The starting design is an antibody Fv set against a largely helical face of an HTH cro/C1-type domain-containing protein.

Target: MKKNLKIQNNIRRLRFFADEMTQQELAFKAGISRQTVIAMEAGKYSPSLELAFRIAEVFKVDITEVFSYKKI

Starting design: VH: QVQLVQSGAEVKKPGSSVKVSCKASGGTSDFYKTSWVRQAPGQGLEYLGWILVFAGFTKYNEKFKGRVTITADKSTSTAYMELSSLRSEDTAVYYCARWELILEEGVIKEYWGQGTMVTVSS VL: DVVMTQSPLSLPVTLGQPASISCRSSQSLLREFGPPRLYWFQQRPGQSPRRLIYKVSNRDSGVPDRFSGSGSGTDFTLKISRVEAEDVGVYYCMQTRDGLATFGQGTKLEIK

A model of the two together, with the target as the first chain:
């Protein structure tokens, strides 16, 4: 059975409003590979809680502004 | 094209509050930032703060901490800026600016309101 | 606090001649990735501001190629190769290093 909930993210939107921050820059600031950023944005990688908080700190927003659960 | 229409000019007494609205029409994106900037007569531009409407996050100029509140109502496409404890030096034209992300094009489009004159006098 | 300082504050220019506006930041705007977050805005008389240049040297859509930006670190320049009548107005540099903008004082460009 297909799950009704999926993690959504605002990473690409937040990068653009952070003066068009690149995926490479986010990867560097969050201490992960660029490929991990790409996979995360596409919804193909679920970050650890620690990584999720690091990403939120890069954008200086609450973690819930970056990631959320949404019923699909 | 997006058009931003701000509320009309206001005359206020010191110590009161003002709330300026900024209504958008024609918007094509749910992903935008609304910024507020003011300009005292004969002076330069001064940033007040912004709201990321899709995320609800705000950031304020520390100079105005505790006096400025920026909100948005997505259902009416309207952003608001409220400035409290008004002083004569708050007399200025207040502008809203909207920064829309067009995901398919990867571009940010810029729109400005016409400005709202707020006069604070005894 | 990053303070932005422009010079000159008043710039009378003969029509068709070049103009140059300087902007200095109180702290370096260098970044590890990409150009400094340094922008130029134009405000024509009686109008709202308009972004001309983003990230030091990139022209916004619809901005004529006679406008160019340059600089790095703490020193930045806006140049207009040949001033036209519609270029009259006030020009502001702006930085967003901490996610919130600060503007220079403005440079009023006038035709002599």

All structures and outcomes here are computed rather than measured, so real binding may differ. H: and L: mark the binder's heavy and light chains, residues without a prefix belong to the target, and numbering runs sequentially along each chain.

The heavy chain covers a mostly nonpolar patch. H:Leu101 rests on Arg13, Phe16 and Phe17, while H:Lys33, H:Leu52 and H:Phe54 also meet Phe17. The light chain faces the acidic Asp19, Glu20 and Glu25 with H-bonding, positively charged side chains. Each variant is compared with the parent, the best design so far.

What do H:A55S and H:G106D do together?

Prediction: Affinity is expected to stay about the same, so the parent stands. In CDR-H3, H:Asp106 forms a salt bridge with Arg12, where glycine only grazed Phe16. However, H:Ser55 loses alanine's contact with Glu65, and other interactions lapse, including the H:Leu103 backbone hydrogen bond to Arg12. Gains and losses may cancel.

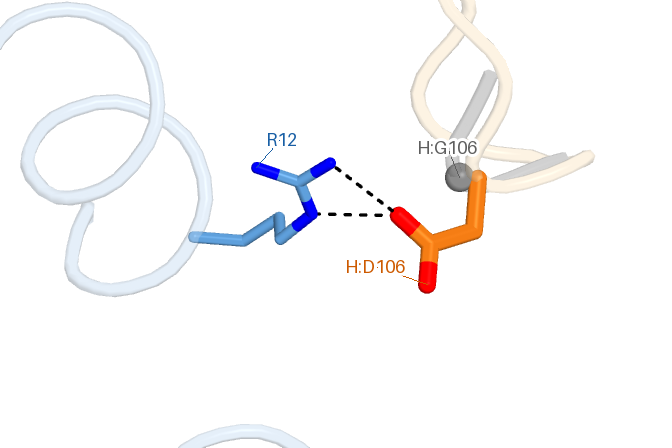
H:G106D beside Arg12, with the old binder laid onto the new pose, the old residue gray, the new orange and the target blue. Each close-up shows one of several predicted models, with close polar atoms joined by dashes; a bond that most other predictions lack is treated as absent in the text.

How does a variant with H:A55G and H:L101I fare?

Prediction: The pair is predicted to impair binding. In the parent, H:Ala55 touches Glu65 and H:Leu101 sits in the central patch. The variant cannot be placed reliably, so its contacts offer no explanation.

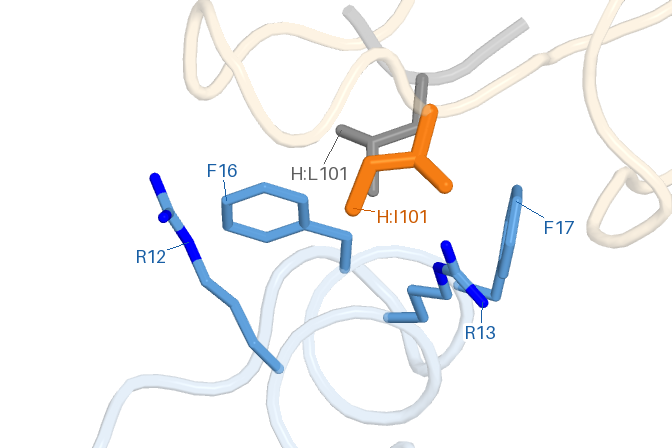
H:L101I with Arg12, Arg13, Phe16 and Phe17.

What follows from L:F33Y and L:Y39T in CDR-L1?

Prediction: The modelled interface is about as good as before, and neither replacement is kept. L:Tyr33 lies against Gln24, Glu25 and Phe28 just as phenylalanine does, suggesting that either ring serves. L:Thr39 gives up only a marginal contact with Asp19.

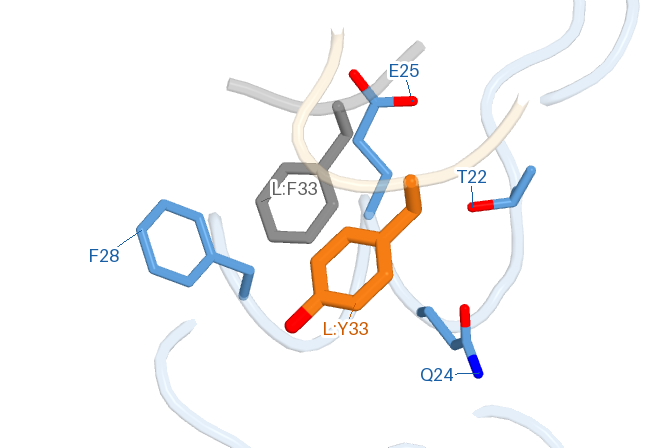
L:F33Y with Thr22, Gln24, Glu25 and Phe28.

What happens with H:L103W in CDR-H3?

Prediction: This replacement is expected to reduce affinity. Tryptophan still lies along Arg12 and Arg13, but the backbone hydrogen bond to Arg12 disappears. The bulkier ring may displace the loop.

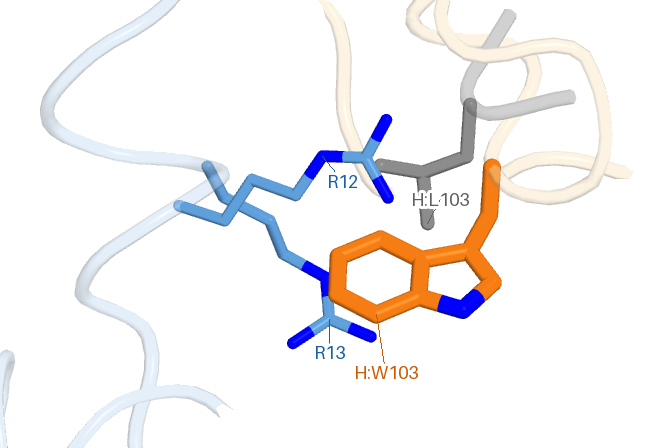
H:L103W with Arg12 and Arg13.

What is the effect of H:F54Y with H:L101I?

Prediction: The modelled interface deteriorates. In CDR-H2, H:Tyr54 loses phenylalanine's hold on Leu14 and Phe17, while H:Ile101 keeps Phe16 but leaves Arg13 and Phe17. An added hydroxyl and a branch nearer the backbone could each disturb nonpolar packing, and their effects are not separated.

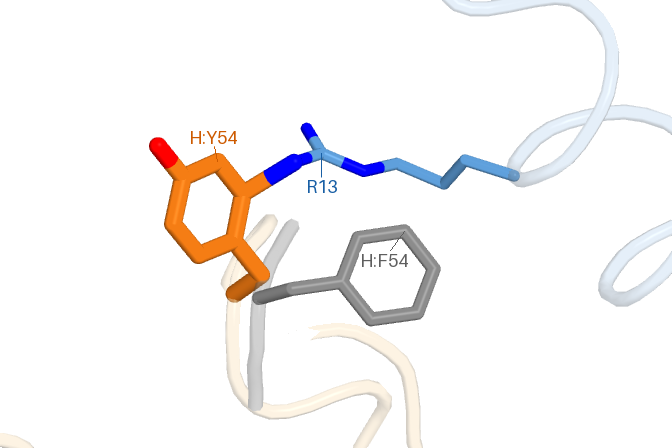
H:F54Y near Arg13, with the old binder laid onto the new pose.

How do H:F57R and L:E32R affect the design?

Prediction: Together they are predicted to improve binding, and this variant becomes the parent. In CDR-H2, H:Phe57 only brushes Lys60 and Val61, whereas arginine rests against Lys60 and hydrogen-bonds to the Phe59 backbone. In CDR-L1, L:Arg32 settles onto Phe28, which glutamate scarcely reaches, and its charge may suit the acidic surroundings. Either replacement could be responsible.

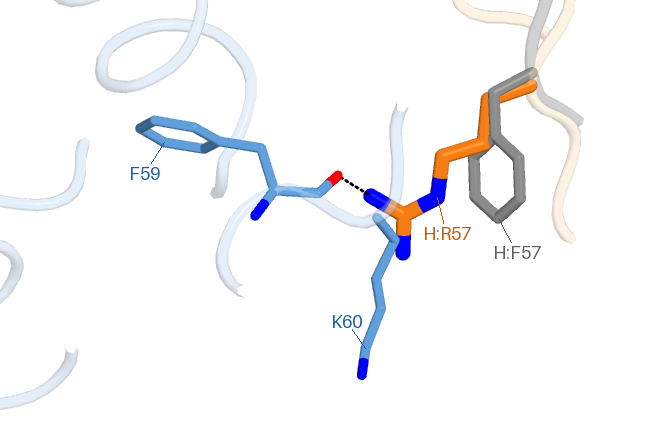
H:F57R with Phe59 and Lys60, the old binder laid onto the new pose.

What does H:L52F do in CDR-H2?

Prediction: Binding is predicted to be essentially unchanged, so the parent stays. Phenylalanine keeps leucine's contact with Phe17 and adds Leu14, but H:Phe54 leaves both for Glu65. One ring seems to take over the other's job.

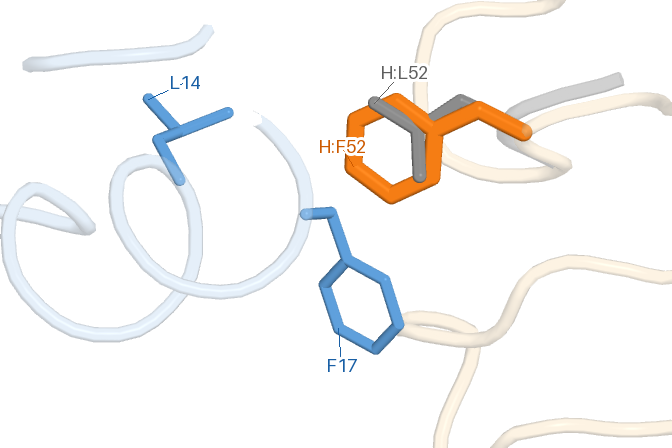
H:L52F with Leu14 and Phe17.

What comes of L:R37K in CDR-L1?

Prediction: Lysine is expected to reduce affinity. Arginine hydrogen-bonds to the backbone of Asp19 and Glu20, whereas lysine trades those bonds and the Glu20 contact for a salt bridge with Asp19. L:Arg31 also loses its own bridge to Asp19. This target loop probably favors arginine's broad array of hydrogen-bond donors over charge alone.

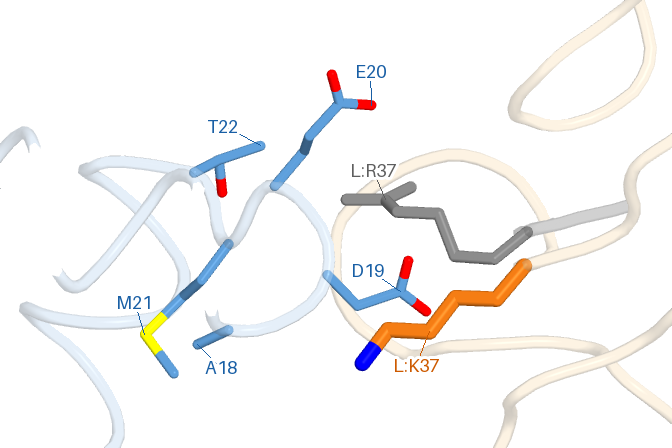
L:R37K with the target stretch from Ala18 to Thr22.

What happens when L:F33N accompanies L:K55N?

Prediction: The modelled interface deteriorates sharply, and no dependable pose emerges. The replacements remove the ring lying on Gln24, Glu25 and Phe28, along with the CDR-L2 charge that pairs with Glu20. Small, neutral asparagine probably fills neither role, though each replacement's share is unknown.

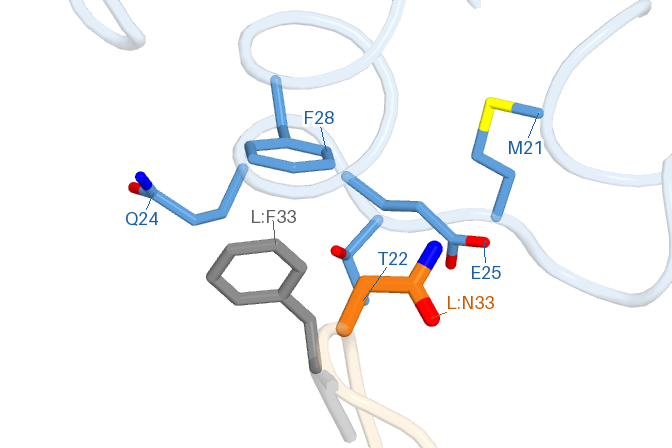
L:F33N near Gln24, Glu25 and Phe28, with the variant laid onto the parent's pose.

How does the design respond to H:K33V and H:F54H?

Prediction: The pair is expected to reduce affinity greatly. In CDR-H1, H:Val33 still meets Phe17, as lysine does. H:His54 leaves Leu14 and Phe17 to hydrogen-bond with Asn10 and Glu65. These polar contacts may be a poor trade for nonpolar packing, but losing the lysine could also matter.

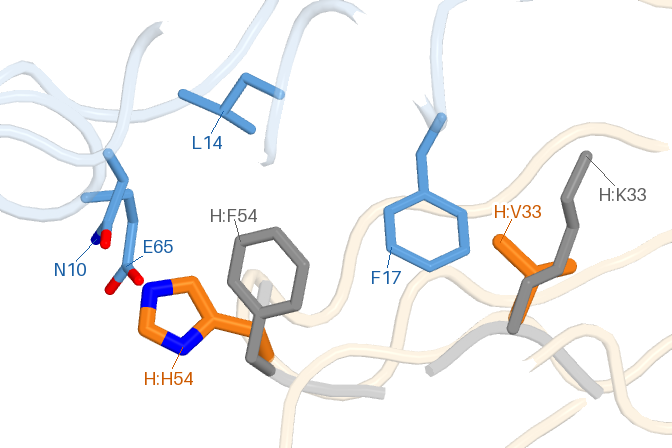
H:F54H and H:K33V with Asn10, Leu14, Phe17 and Glu65.

What does H:I108L change in CDR-H3?

Prediction: The modelled interface improves, and the replacement is carried forward. Isoleucine touches Phe16, whereas leucine reaches Phe17 and Glu20. The two are the same size, so a better-fitting shape is the likely reason.

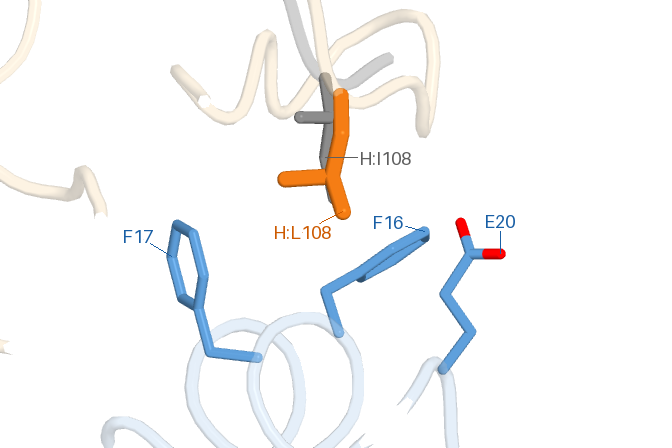
H:I108L with Phe16, Phe17 and Glu20.

What results from combining H:S29D with H:L52F?

Prediction: The combination is expected to enhance affinity and becomes the parent. In CDR-H1, H:Asp29 forms a salt bridge with Arg13, where serine has no lasting contact. H:Phe52 again takes over Leu14 and Phe17 from H:Phe54, and H:Phe31 spreads onto Asn10, Leu14 and Phe17. H:L52F alone is neutral in an earlier parent, which hints at the salt bridge, but the replacements may cooperate.

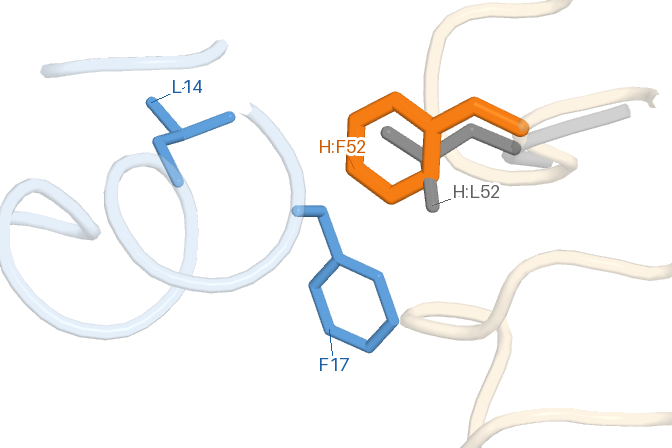
H:L52F with Leu14 and Phe17.

How does H:F31Y in CDR-H1 fare?

Prediction: It is predicted to impair binding severely. Tyrosine stays against Asn10 and Arg13 and gains a hydrogen bond to Asn10, but loses Leu14 and Phe17. Satisfying the hydroxyl may draw the ring off the nonpolar patch.

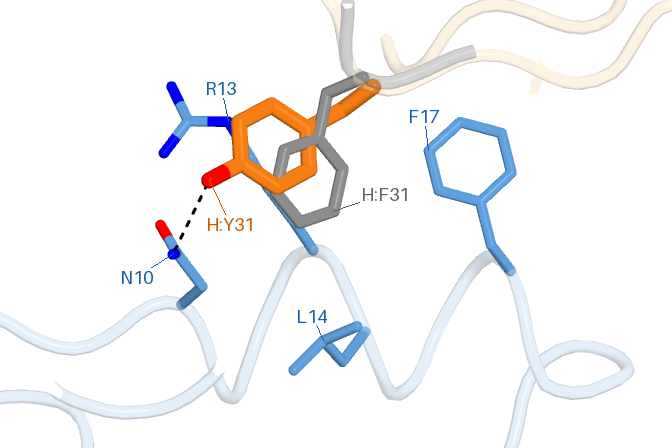
H:F31Y with Asn10, Arg13, Leu14 and Phe17.

What do H:F52L and H:L101P do together?

Prediction: The modelled interface deteriorates greatly. H:Leu52 keeps Phe17 but yields Leu14 to H:Phe54, while H:Pro101 touches the same residues as leucine. H:Lys33 loses a hydrogen bond to the Phe17 backbone, and H:Leu108 leaves Glu20. Proline may distort CDR-H3, although its effect is not isolated.

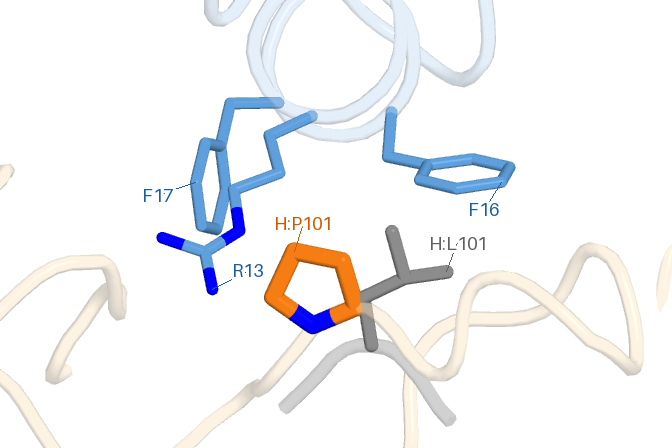
H:L101P with Arg13, Phe16 and Phe17.

What is the effect of L:R32H and L:G34N in CDR-L1?

Prediction: They are expected to reduce affinity. L:His32 loses arginine's contact with Phe28 and only skims Glu25, while L:Asn34 sits more fully on Thr22 than glycine does. The L:Lys55 salt bridge to Glu20 also breaks, and the losses apparently outweigh the gains.

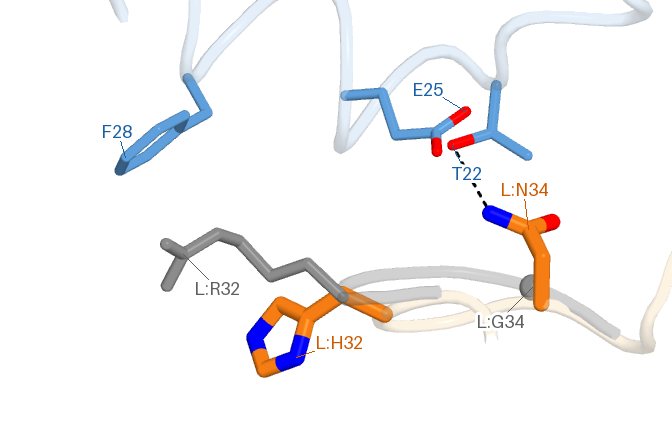
L:G34N and L:R32H with Thr22, Glu25 and Phe28.

The best design in the series carries H:S29D, H:L52F, H:F57R, H:I108L and L:E32R. It is predicted to bind far better than the starting design, and its interface is modelled with confidence.

Final design: VH: QVQLVQSGAEVKKPGSSVKVSCKASGGTDDFYKTSWVRQAPGQGLEYLGWIFVFAGRTKYNEKFKGRVTITADKSTSTAYMELSSLRSEDTAVYYCARWELILEEGVLKEYWGQGTMVTVSS VL: DVVMTQSPLSLPVTLGQPASISCRSSQSLLRRFGPPRLYWFQQRPGQSPRRLIYKVSNRDSGVPDRFSGSGSGTDFTLKISRVEAEDVGVYYCMQTRDGLATFGQGTKLEIK

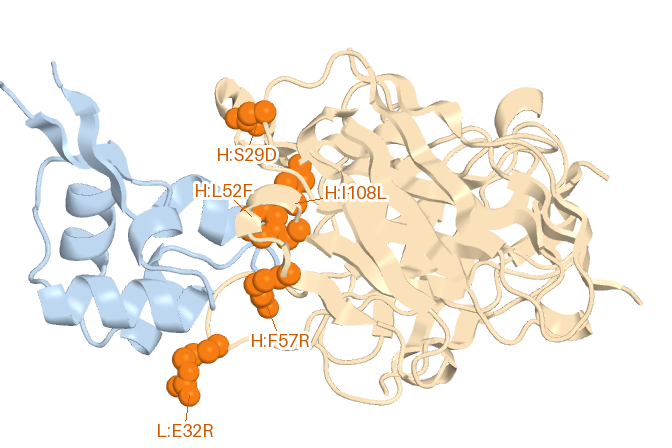
The whole final complex, with the target pale blue, the binder pale orange and side chains that differ from the start as orange spheres.

Against this target, the predictions favor well-fitted nonpolar side chains over Leu14, Phe16 and Phe17, supplied by H:Phe31, H:Phe52, H:Leu101 and H:Leu108. Around that patch they favor complementary charges: H:Asp29 for Arg13, L:Arg31 for Asp19 and Glu25, and L:Lys55 for Glu20. L:Arg37 holds the backbone of the acidic loop, while L:Arg32 and an aromatic ring such as L:Phe33 cover Phe28.

They disfavor tyrosine in place of H:Phe31, tryptophan in place of H:Leu103 and lysine in place of L:Arg37. With less certainty, because the replacements come in pairs, they also argue against more polar rings at H:Phe54, isoleucine or proline at H:Leu101, and asparagine at L:Phe33 and L:Lys55. In these models, a new hydrogen bond or salt bridge is rarely worth giving up nonpolar packing or a backbone hydrogen bond.